# Nanobody variants against a bacterial Pleckstrin homology domain-containing protein

The target is a bacterial Pleckstrin homology domain-containing protein from Bacillales.

Target sequence: MNLIASQPYYQVQREVSEGQQKRSVSDRRIDLYHDRITTHRREFLLTHVFDISYRRIGGGIGLLYLHTSIGVFSYTVNTDPKPFIALFKSMPTDSGRQGEGSS

Starting nanobody, numbered sequentially along the chain: EVQLVESGGGLVQPGGSLRLSCAASGFTISSKIMAWYRQAPGKGRELVAGINTDGNPGYADSVKGRFTISRDNAKNTLYLQMNSLRPEDTAVYYCAAIDEGRTSGRRRYHWGQGTLVTVSS

Structure prediction before any mutation:
């Protein structure tokens, strides 16, 4: 098990039950591993995540963006993601290479 | 030329504290992403903490709340304050400076020599 750190995010869902519409909030995590990032529905090899950026919306809410080889994915966060981003940027991103940048 | 020299390692009891230093030369410390890694005997190097160029720190879950990464731009020095030390923190600790390459997803690392931390129960 190689989990390094997690970034909480949430989704607001609308559900219809017994003819009634109601909202639910799902607590989710973006998990950082030595070789990958996972979310509720997706898994990205770390070498396929080019950047993680963040835009504050207001009221303690923001959007975190994963910039990947298959597109940009956004996640609503209500905790400060800057520490998670700092760790990501400290990770090696070369396929098949680990912690060594010389040659 | 980039050089990194770690110091401050030693032998401590569980629950003790140490402060590691990493003196940088050949570059301005705020111009690069800086990180601490550690390597326990028989294991690979693992990321402990990082601090990006704008000064925002991040921590691996295994050390969050116990370790603090910081830098002093006037002294061109990176620090790791380690509190509440545990036997599993025993490792050689390495300072790293990280360049982003021109191509997305490529990073170059510059490593120090390491400093040994032993937490003896």
């Amino acid at each position: 098990m190689n989990l390094i750190a997690s970034q909480p995010y949430y989704q607001v869902q609308r559900e219809v039950s017994e003819g009634q519409q109601k909202r639910s909030v799902s607590d989710r995590r973006i998990d950082l591993y030595h070789d990958r990032i996972t979310t509720h529905r997706r898994e990205f090899l770390l070498t396929h995540v080019f950047d993680i950026s963040y835009r504050r919306i207001g009221g303690g809410i923001g959007l975190l963006y994963l910039h990947t080889s298959i597109g940009v994915f956004s996640y609503t966060v209500n905790t400060d993601p800057k520490p998670f981003i700092a760790l990501f940027k400290s990770m090696p991103t070369d396929s098949g290479r680990q912690g060594e940048g010389s040659s | 030329e980039v050089q990194l020299v770690e110091s401050g390692g030693g032998l401590v009891q569980p629950g003790g504290s140490l402060r590691l230093s990493c003196a940088a030369s050949g570059f301005t410390i705020s111009s690069k992403i800086m990180a601490w890694y550690r390597q326990a005997p028989g294991k690979g190097r693992e990321l402990v903490a990082g601090i990006n160029t704008d000064g925002n720190p991040g921590y691996a879950d295994s050390v969050k709340g116990r370790f603090t990464i910081s830098r002093d731009n006037a002294k061109n020095t990176l620090y790791l304050q380690m509190n509440s030390l545990r036997p599993e923190d025993t490792a050689v600790y390495y300072c790293a400076a990280i360049d982003e390459g021109r191509t997305s997803g490529r990073r170059r690392y510059h490593w120090g020599q390491g400093t040994l931390v032993t937490v003896s129960s």

Nothing here is measured: all structures and binding outcomes are computed predictions.

## 1. G58M

Q: What is the predicted binding outcome of G58M?

A: A large reduction. The binder's Gly58, in CDR2, lightly touches Pro83, Ala86 and Leu87 on a target helix. With methionine there, no reliable complex is predicted. Glycine has no side chain, so a likely explanation is that the helix lies too close to admit one. The starting design stays.

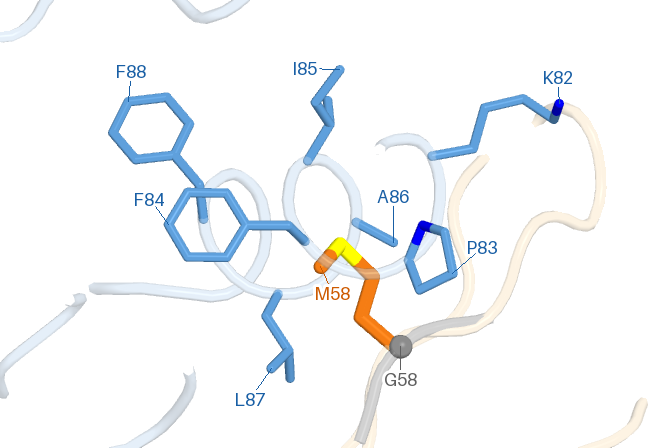
G58M overlaid on the earlier pose, with the old side chain gray, the new one orange and target residues, including Pro83, Ala86 and Leu87, blue. Dashes in these pictures mark polar contacts in a single prediction; the description keeps to bonds found in a majority of the models.

## 2. Y109H

Q: Is predicted binding preserved, improved or reduced following Y109H?

A: Preserved. In CDR3, the binder's Tyr109 hydrogen-bonds to the backbone of target Ser90 and Met91 and rests against Pro92. Histidine, a smaller polar ring, keeps the Ser90 bond and the Pro92 contact. Elsewhere, binder Arg107 gains a bond to the backbone of target Phe88, while binder Ile98 loses its packing against target Ser90. These changes may offset each other, and the substitution is not kept.

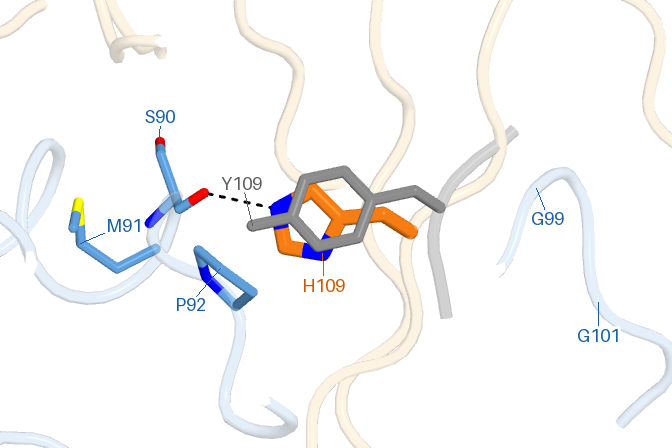
Y109H beside target Ser90, Met91 and Pro92.

## 3. G58F

Q: Is the G58F variant predicted to bind more tightly than the best design so far?

A: No; modelled binding is much weaker. Glycine's light contact with target Pro83, Ala86 and Leu87 gives way to a complex with no dependable arrangement. A phenyl ring might seem a good partner for these nonpolar residues, but it probably has no room. The binder keeps Gly58.

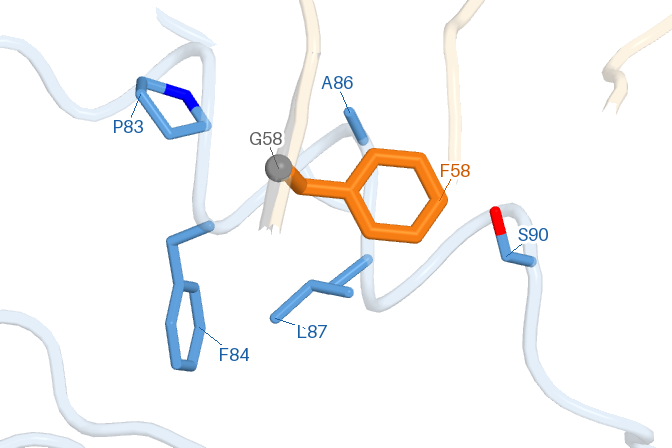
G58F overlaid on the earlier pose, near target Pro83, Ala86 and Leu87.

## 4. R106F

Q: What does R106F do to predicted binding?

A: It reduces it. The binder's Arg106, in CDR3, grazes Thr93 and Asp94 in a target loop, whereas phenylalanine brushes only Thr93. Losing a positive charge near the aspartate may cost some attraction, though such faint contacts make this tentative. The arginine stays.

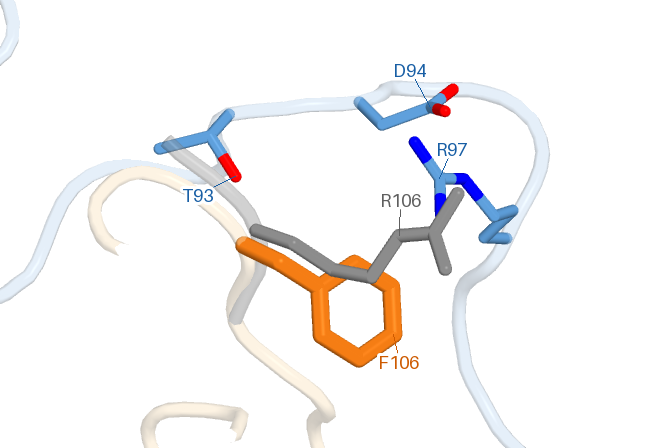
R106F with target Thr93, Asp94 and Arg97.

## 5. R102Y and Y109H

Q: Do R102Y and Y109H together preserve, improve or reduce predicted binding?

A: They reduce it sharply, and the binder can no longer be placed with confidence. Of these CDR3 residues, Tyr109 engages target Ser90, Met91 and Pro92 beforehand, while Arg102 has no consistent partner. Y109H alone is neutral in this design, so suspicion falls on R102Y or the combination, but the contacts do not explain the loss. Neither is kept.

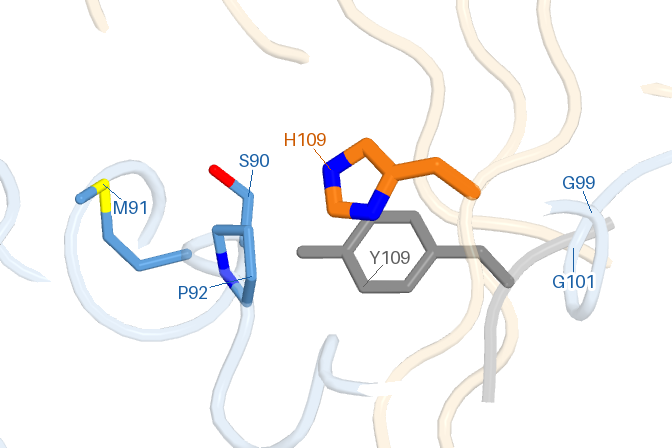
Y109H near target Ser90, Met91 and Pro92.

## 6. N52D

Q: Is the N52D variant expected to bind more tightly than the best design so far?

A: Yes, predicted binding is much tighter. Binder residue 52, in CDR2, only skims target Ala86 as either asparagine or aspartate, and binder Arg107 even loses its packing against target Lys89. The contacts therefore do not account for the gain. One possibility is that the new negative charge, added with little change in size, suits a target helix bearing Lys82 and Lys89. N52D is carried forward.

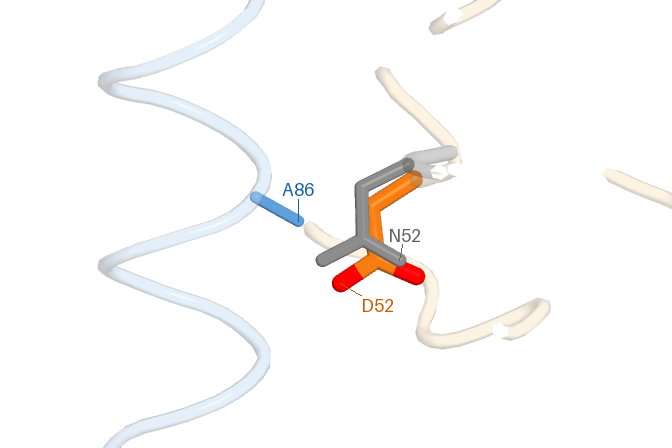
N52D beside target Ala86.

## 7. G58N and Y59W

Q: What is the computed binding outcome of G58N with Y59W?

A: A large reduction. In the binder's CDR2, Gly58 lies by the target helix, and Tyr59 just reaches target Ala5 and Leu87. Enlarging both leaves no trustworthy binding arrangement. Crowding at position 58 would fit the earlier variants, although the tryptophan may contribute. Both are dropped.

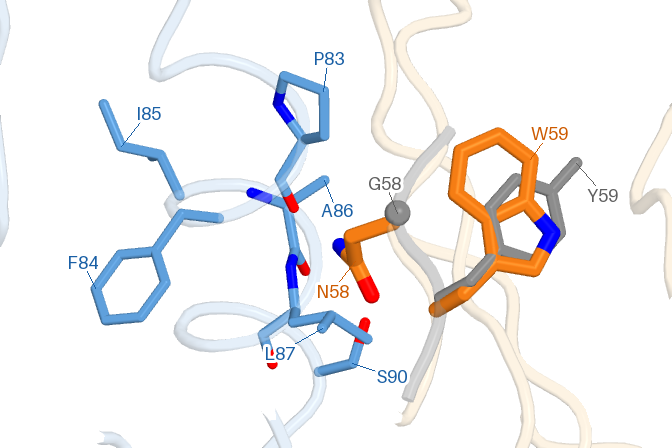
G58N and Y59W overlaid on the earlier pose, near target Pro83, Ala86 and Leu87.

## 8. R108T

Q: Is modelled binding preserved, improved or reduced following R108T?

A: Preserved. The binder's Arg108, in CDR3, has no lasting target contact, and threonine only brushes target Ser95 and Arg97. The binder shifts position: its Ser104 bonds to the backbone of target Phe50, and its Arg107 packs against target Lys89 and bonds through its own backbone to Thr93. The added contacts bring no clear predicted benefit, and the variant is set aside.

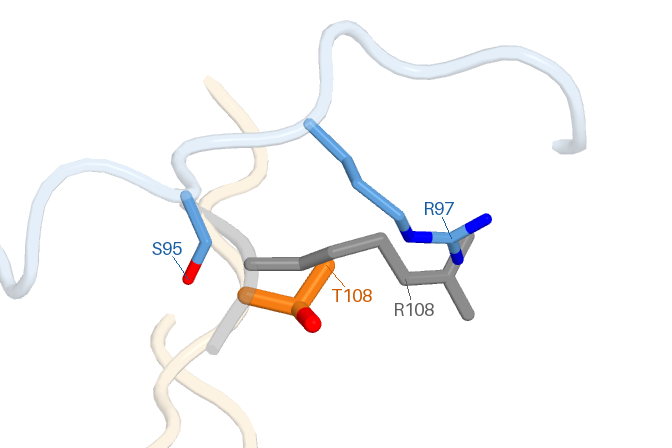
R108T with target Ser95 and Arg97.

## 9. P57I and G58H

Q: Does the variant with P57I and G58H bind more tightly in the prediction?

A: No; expected binding is far weaker. The binder's Pro57 and Gly58 both sit lightly against target Pro83 and Ala86, and after the substitutions no convincing complex emerges. Histidine may crowd the helix, but its effect cannot be separated from the loss of proline's rigidity. Neither is adopted.

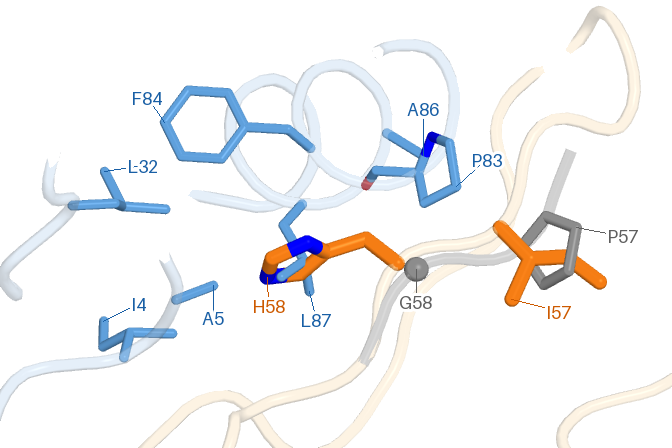
P57I and G58H overlaid on the earlier pose, near target Pro83, Ala86 and Leu87.

## 10. R107L

Q: What is the predicted binding outcome of R107L?

A: A large reduction. The binder's Arg107, in CDR3, hydrogen-bonds to the backbone of target Lys89. Leucine's short hydrocarbon side chain cannot make that bond, and the binder's placement becomes uncertain. Arginine's reach and hydrogen-bond donors probably help anchor the loop at the end of the target helix. It stays.

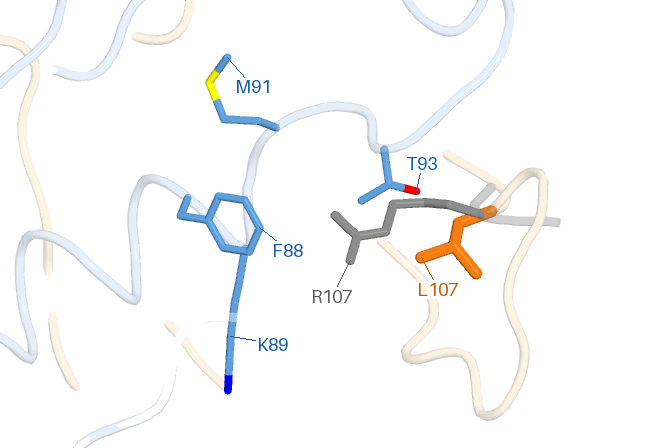
R107L overlaid on the earlier pose, with target Phe88, Lys89, Met91 and Thr93.

## 11. G58F

Q: With Asp52 in the binder, does G58F preserve, improve or reduce predicted binding?

A: It reduces it greatly. Once again, replacing the glycine that faces target Pro83, Ala86 and Leu87 yields no reliable complex. The benefit of N52D apparently cannot make up for a lack of space, and the glycine remains.

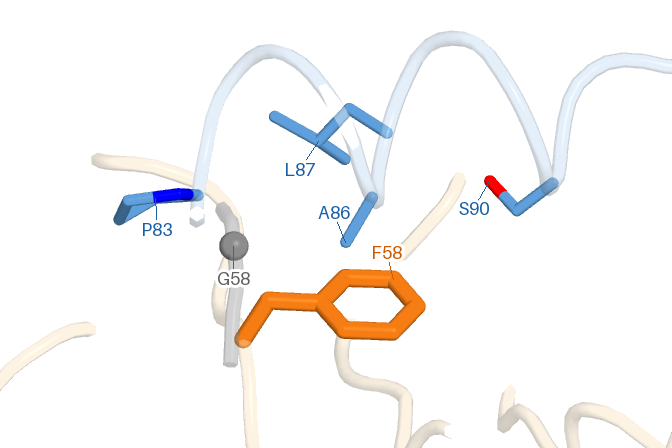
G58F beside target Pro83, Ala86, Leu87 and Ser90.

## 12. Y109H

Q: Is Y109H predicted to tighten binding now that the best design so far carries N52D?

A: Yes, modelled binding is tighter. Here the binder's Tyr109 bonds to the backbone of target Ser90 and Met91 and lies against Met91, Pro92 and Glu100. Histidine retains just the Ser90 bond and Pro92 packing, but the backbone of binder Arg107 gains a bond to target Thr93. The smaller ring may let CDR3 settle differently, though its earlier neutral result suggests that any benefit depends on the rest of the binder. Y109H is carried forward.

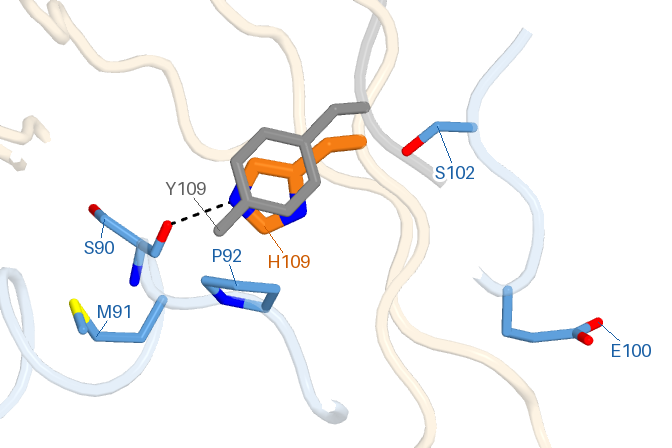
Y109H with target Ser90, Met91, Pro92 and Glu100.

## 13. I33T and R108T

Q: What is the expected binding outcome of I33T with R108T?

A: An improvement. In CDR1, the binder's Ile33 rests against target Lys89; threonine touches both Lys89 and Ser90, and its small polar side chain may suit them better. Binder residue 108 trades a faint contact with target Glu100 for equally faint ones with Asp94 and Gly101. Binder Arg107 also gains a backbone-to-backbone hydrogen bond with target Thr93. R108T was neutral in an earlier design, but neither substitution is tested alone in this one, so credit stays with the pair. Both are carried forward.

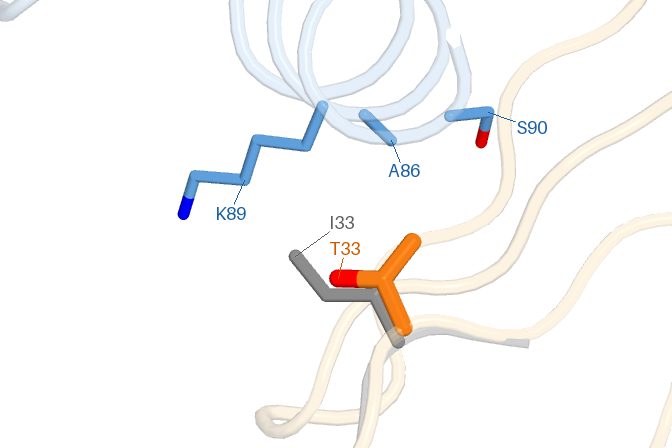
I33T beside target Ala86, Lys89 and Ser90.

## 14. I98T and T108R

Q: Is predicted binding preserved, improved or reduced following I98T and T108R?

A: Preserved. The binder's Ile98, in CDR3, packs against target Ser90, while the smaller threonine only skims Lys89 and Ser90. Restoring binder Arg108 swaps slight contacts with target Asp94 and Gly101 for a glancing one with Gln98. Both positions may be tolerant, or their effects may cancel. The pair is not kept.

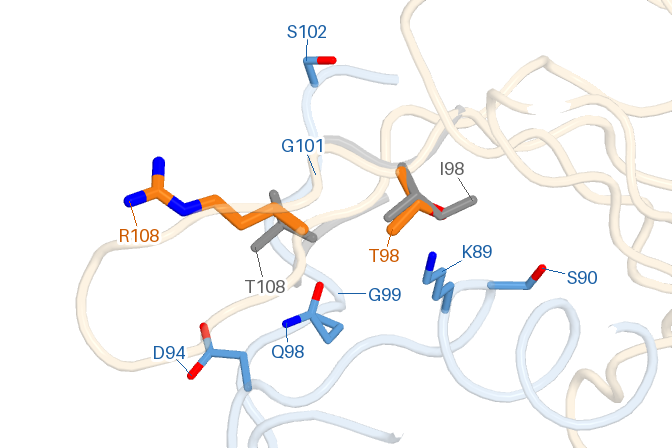
I98T and T108R with target Lys89, Ser90, Asp94, Gln98 and Gly101.

## 15. G105Y

Q: Is the G105Y variant predicted to bind more tightly than the best design so far?

A: No, computed binding is essentially unchanged. The backbone of binder Gly105, in CDR3, bonds to target Thr93; tyrosine instead leans against target Phe50. Binder Asp61 gains packing with target Ile4, but binder Arg107 loses its backbone pairing with target Thr93. New packing seems to be traded for hydrogen bonding, and the glycine stays.

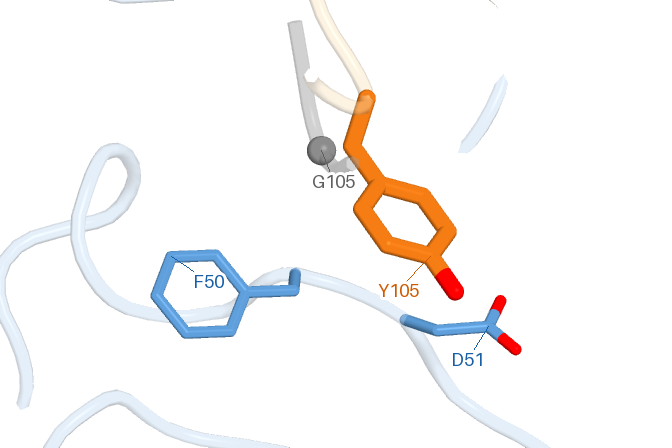
G105Y near target Phe50 and Asp51.

## 16. M34T and S104P

Q: What is the modelled binding outcome of M34T with S104P?

A: No meaningful shift. Before and after, binder residue 34 in CDR1 hardly reaches target Ser90, and binder residue 104 in CDR3 only grazes target Phe50. Such marginal roles may explain why even a rigid proline is tolerated. Neither substitution is kept.

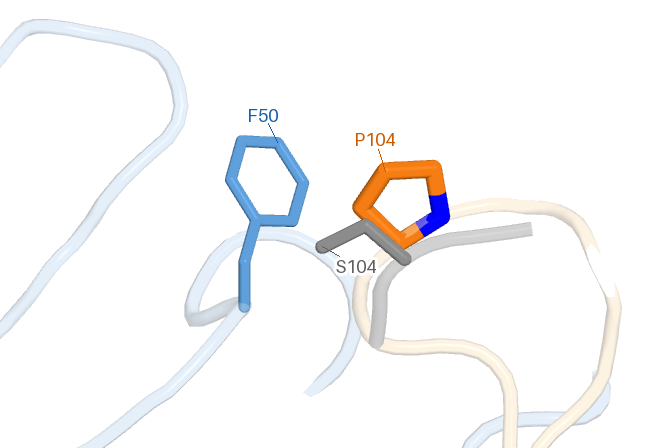
S104P beside target Phe50.

## 17. G50S and T108D

Q: Do G50S and T108D preserve, improve or reduce predicted binding?

A: They reduce it sharply, leaving no dependable complex. The binder's Gly50, in CDR2, lies close to target Ala86, Leu87 and Ser90, where even serine may be too large. Binder Thr108 grazes target Asp94 and Gly101, so an aspartate there could meet a like charge. Either could be responsible, and both are dropped.

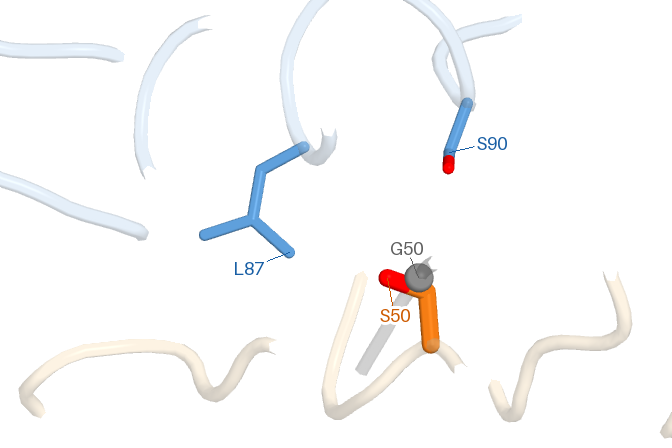
G50S with target Leu87 and Ser90.

## 18. P57M

Q: Is the P57M variant expected to bind more tightly than the best design so far?

A: No, predicted binding is about the same. Like proline, methionine at this CDR2 position only brushes target Pro83 and Ala86. Binder Asp52 gains packing against target Ala86 and a salt bridge with Lys89, perhaps offset by a more flexible loop. Position 57 appears more accommodating than position 58, but the substitution is not kept.

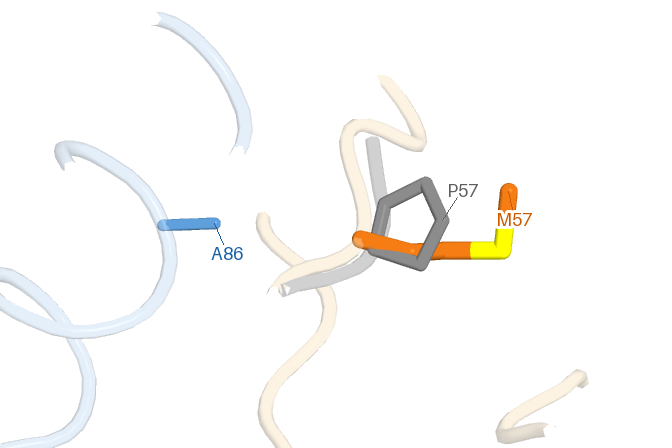
P57M beside target Ala86.

## The resulting design

The best design overall is variant 13, which carries I33T, N52D, R108T and Y109H and is predicted to bind far better than the start.

Final sequence: EVQLVESGGGLVQPGGSLRLSCAASGFTISSKTMAWYRQAPGKGRELVAGIDTDGNPGYADSVKGRFTISRDNAKNTLYLQMNSLRPEDTAVYYCAAIDEGRTSGRRTHHWGQGTLVTVSS

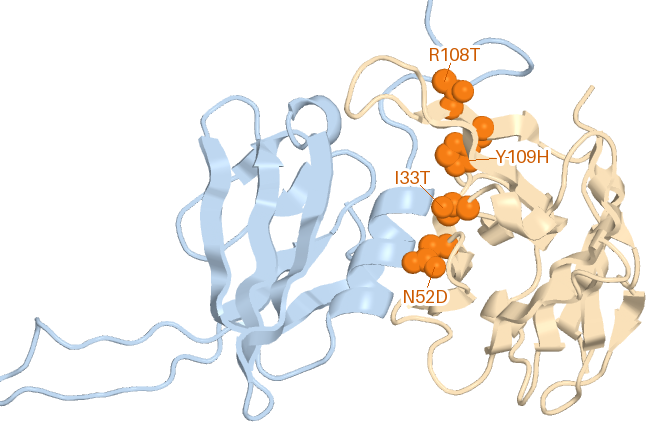
The whole final complex, with the target pale blue, the binder pale orange and the side chains that differ from the start as orange spheres.

## What this target wants from a binder

The predictions favor hydrogen bonds to the target's exposed backbone where its helix runs into a loop. In the confidently modelled final complex, binder Arg107 bonds to the backbone of target Phe88, Lys89 and Met91, and binder Tyr37 and His109 to that of target Ser90. The backbones of binder Gly105 and Arg107 hold target Thr93. Position 107 appears to need a long hydrogen-bond donor, and position 109 suits a polar ring, with histidine preferred once the binder has Asp52.

Packing surrounds these bonds. The binder's framework Leu47 covers target Leu87, Ser90 and Met91, its Thr33 and Ile98 meet target Ser90, and its Asn56 meets target Lys82. Binder Asp61 pairs backbones with target Ile4. Binder positions 37, 47, 56 and 61 are never varied, so their preferences are untested.

Facing the helix, the predictions favor aspartate at binder position 52, glycine at 58 and, less certainly, glycine at 50. They favor the threonines at 33 and 108 as a pair. They argue against adding bulk at 58, placing leucine at 107 or phenylalanine at 106, and possibly against tyrosine at 102 or aspartate at 108.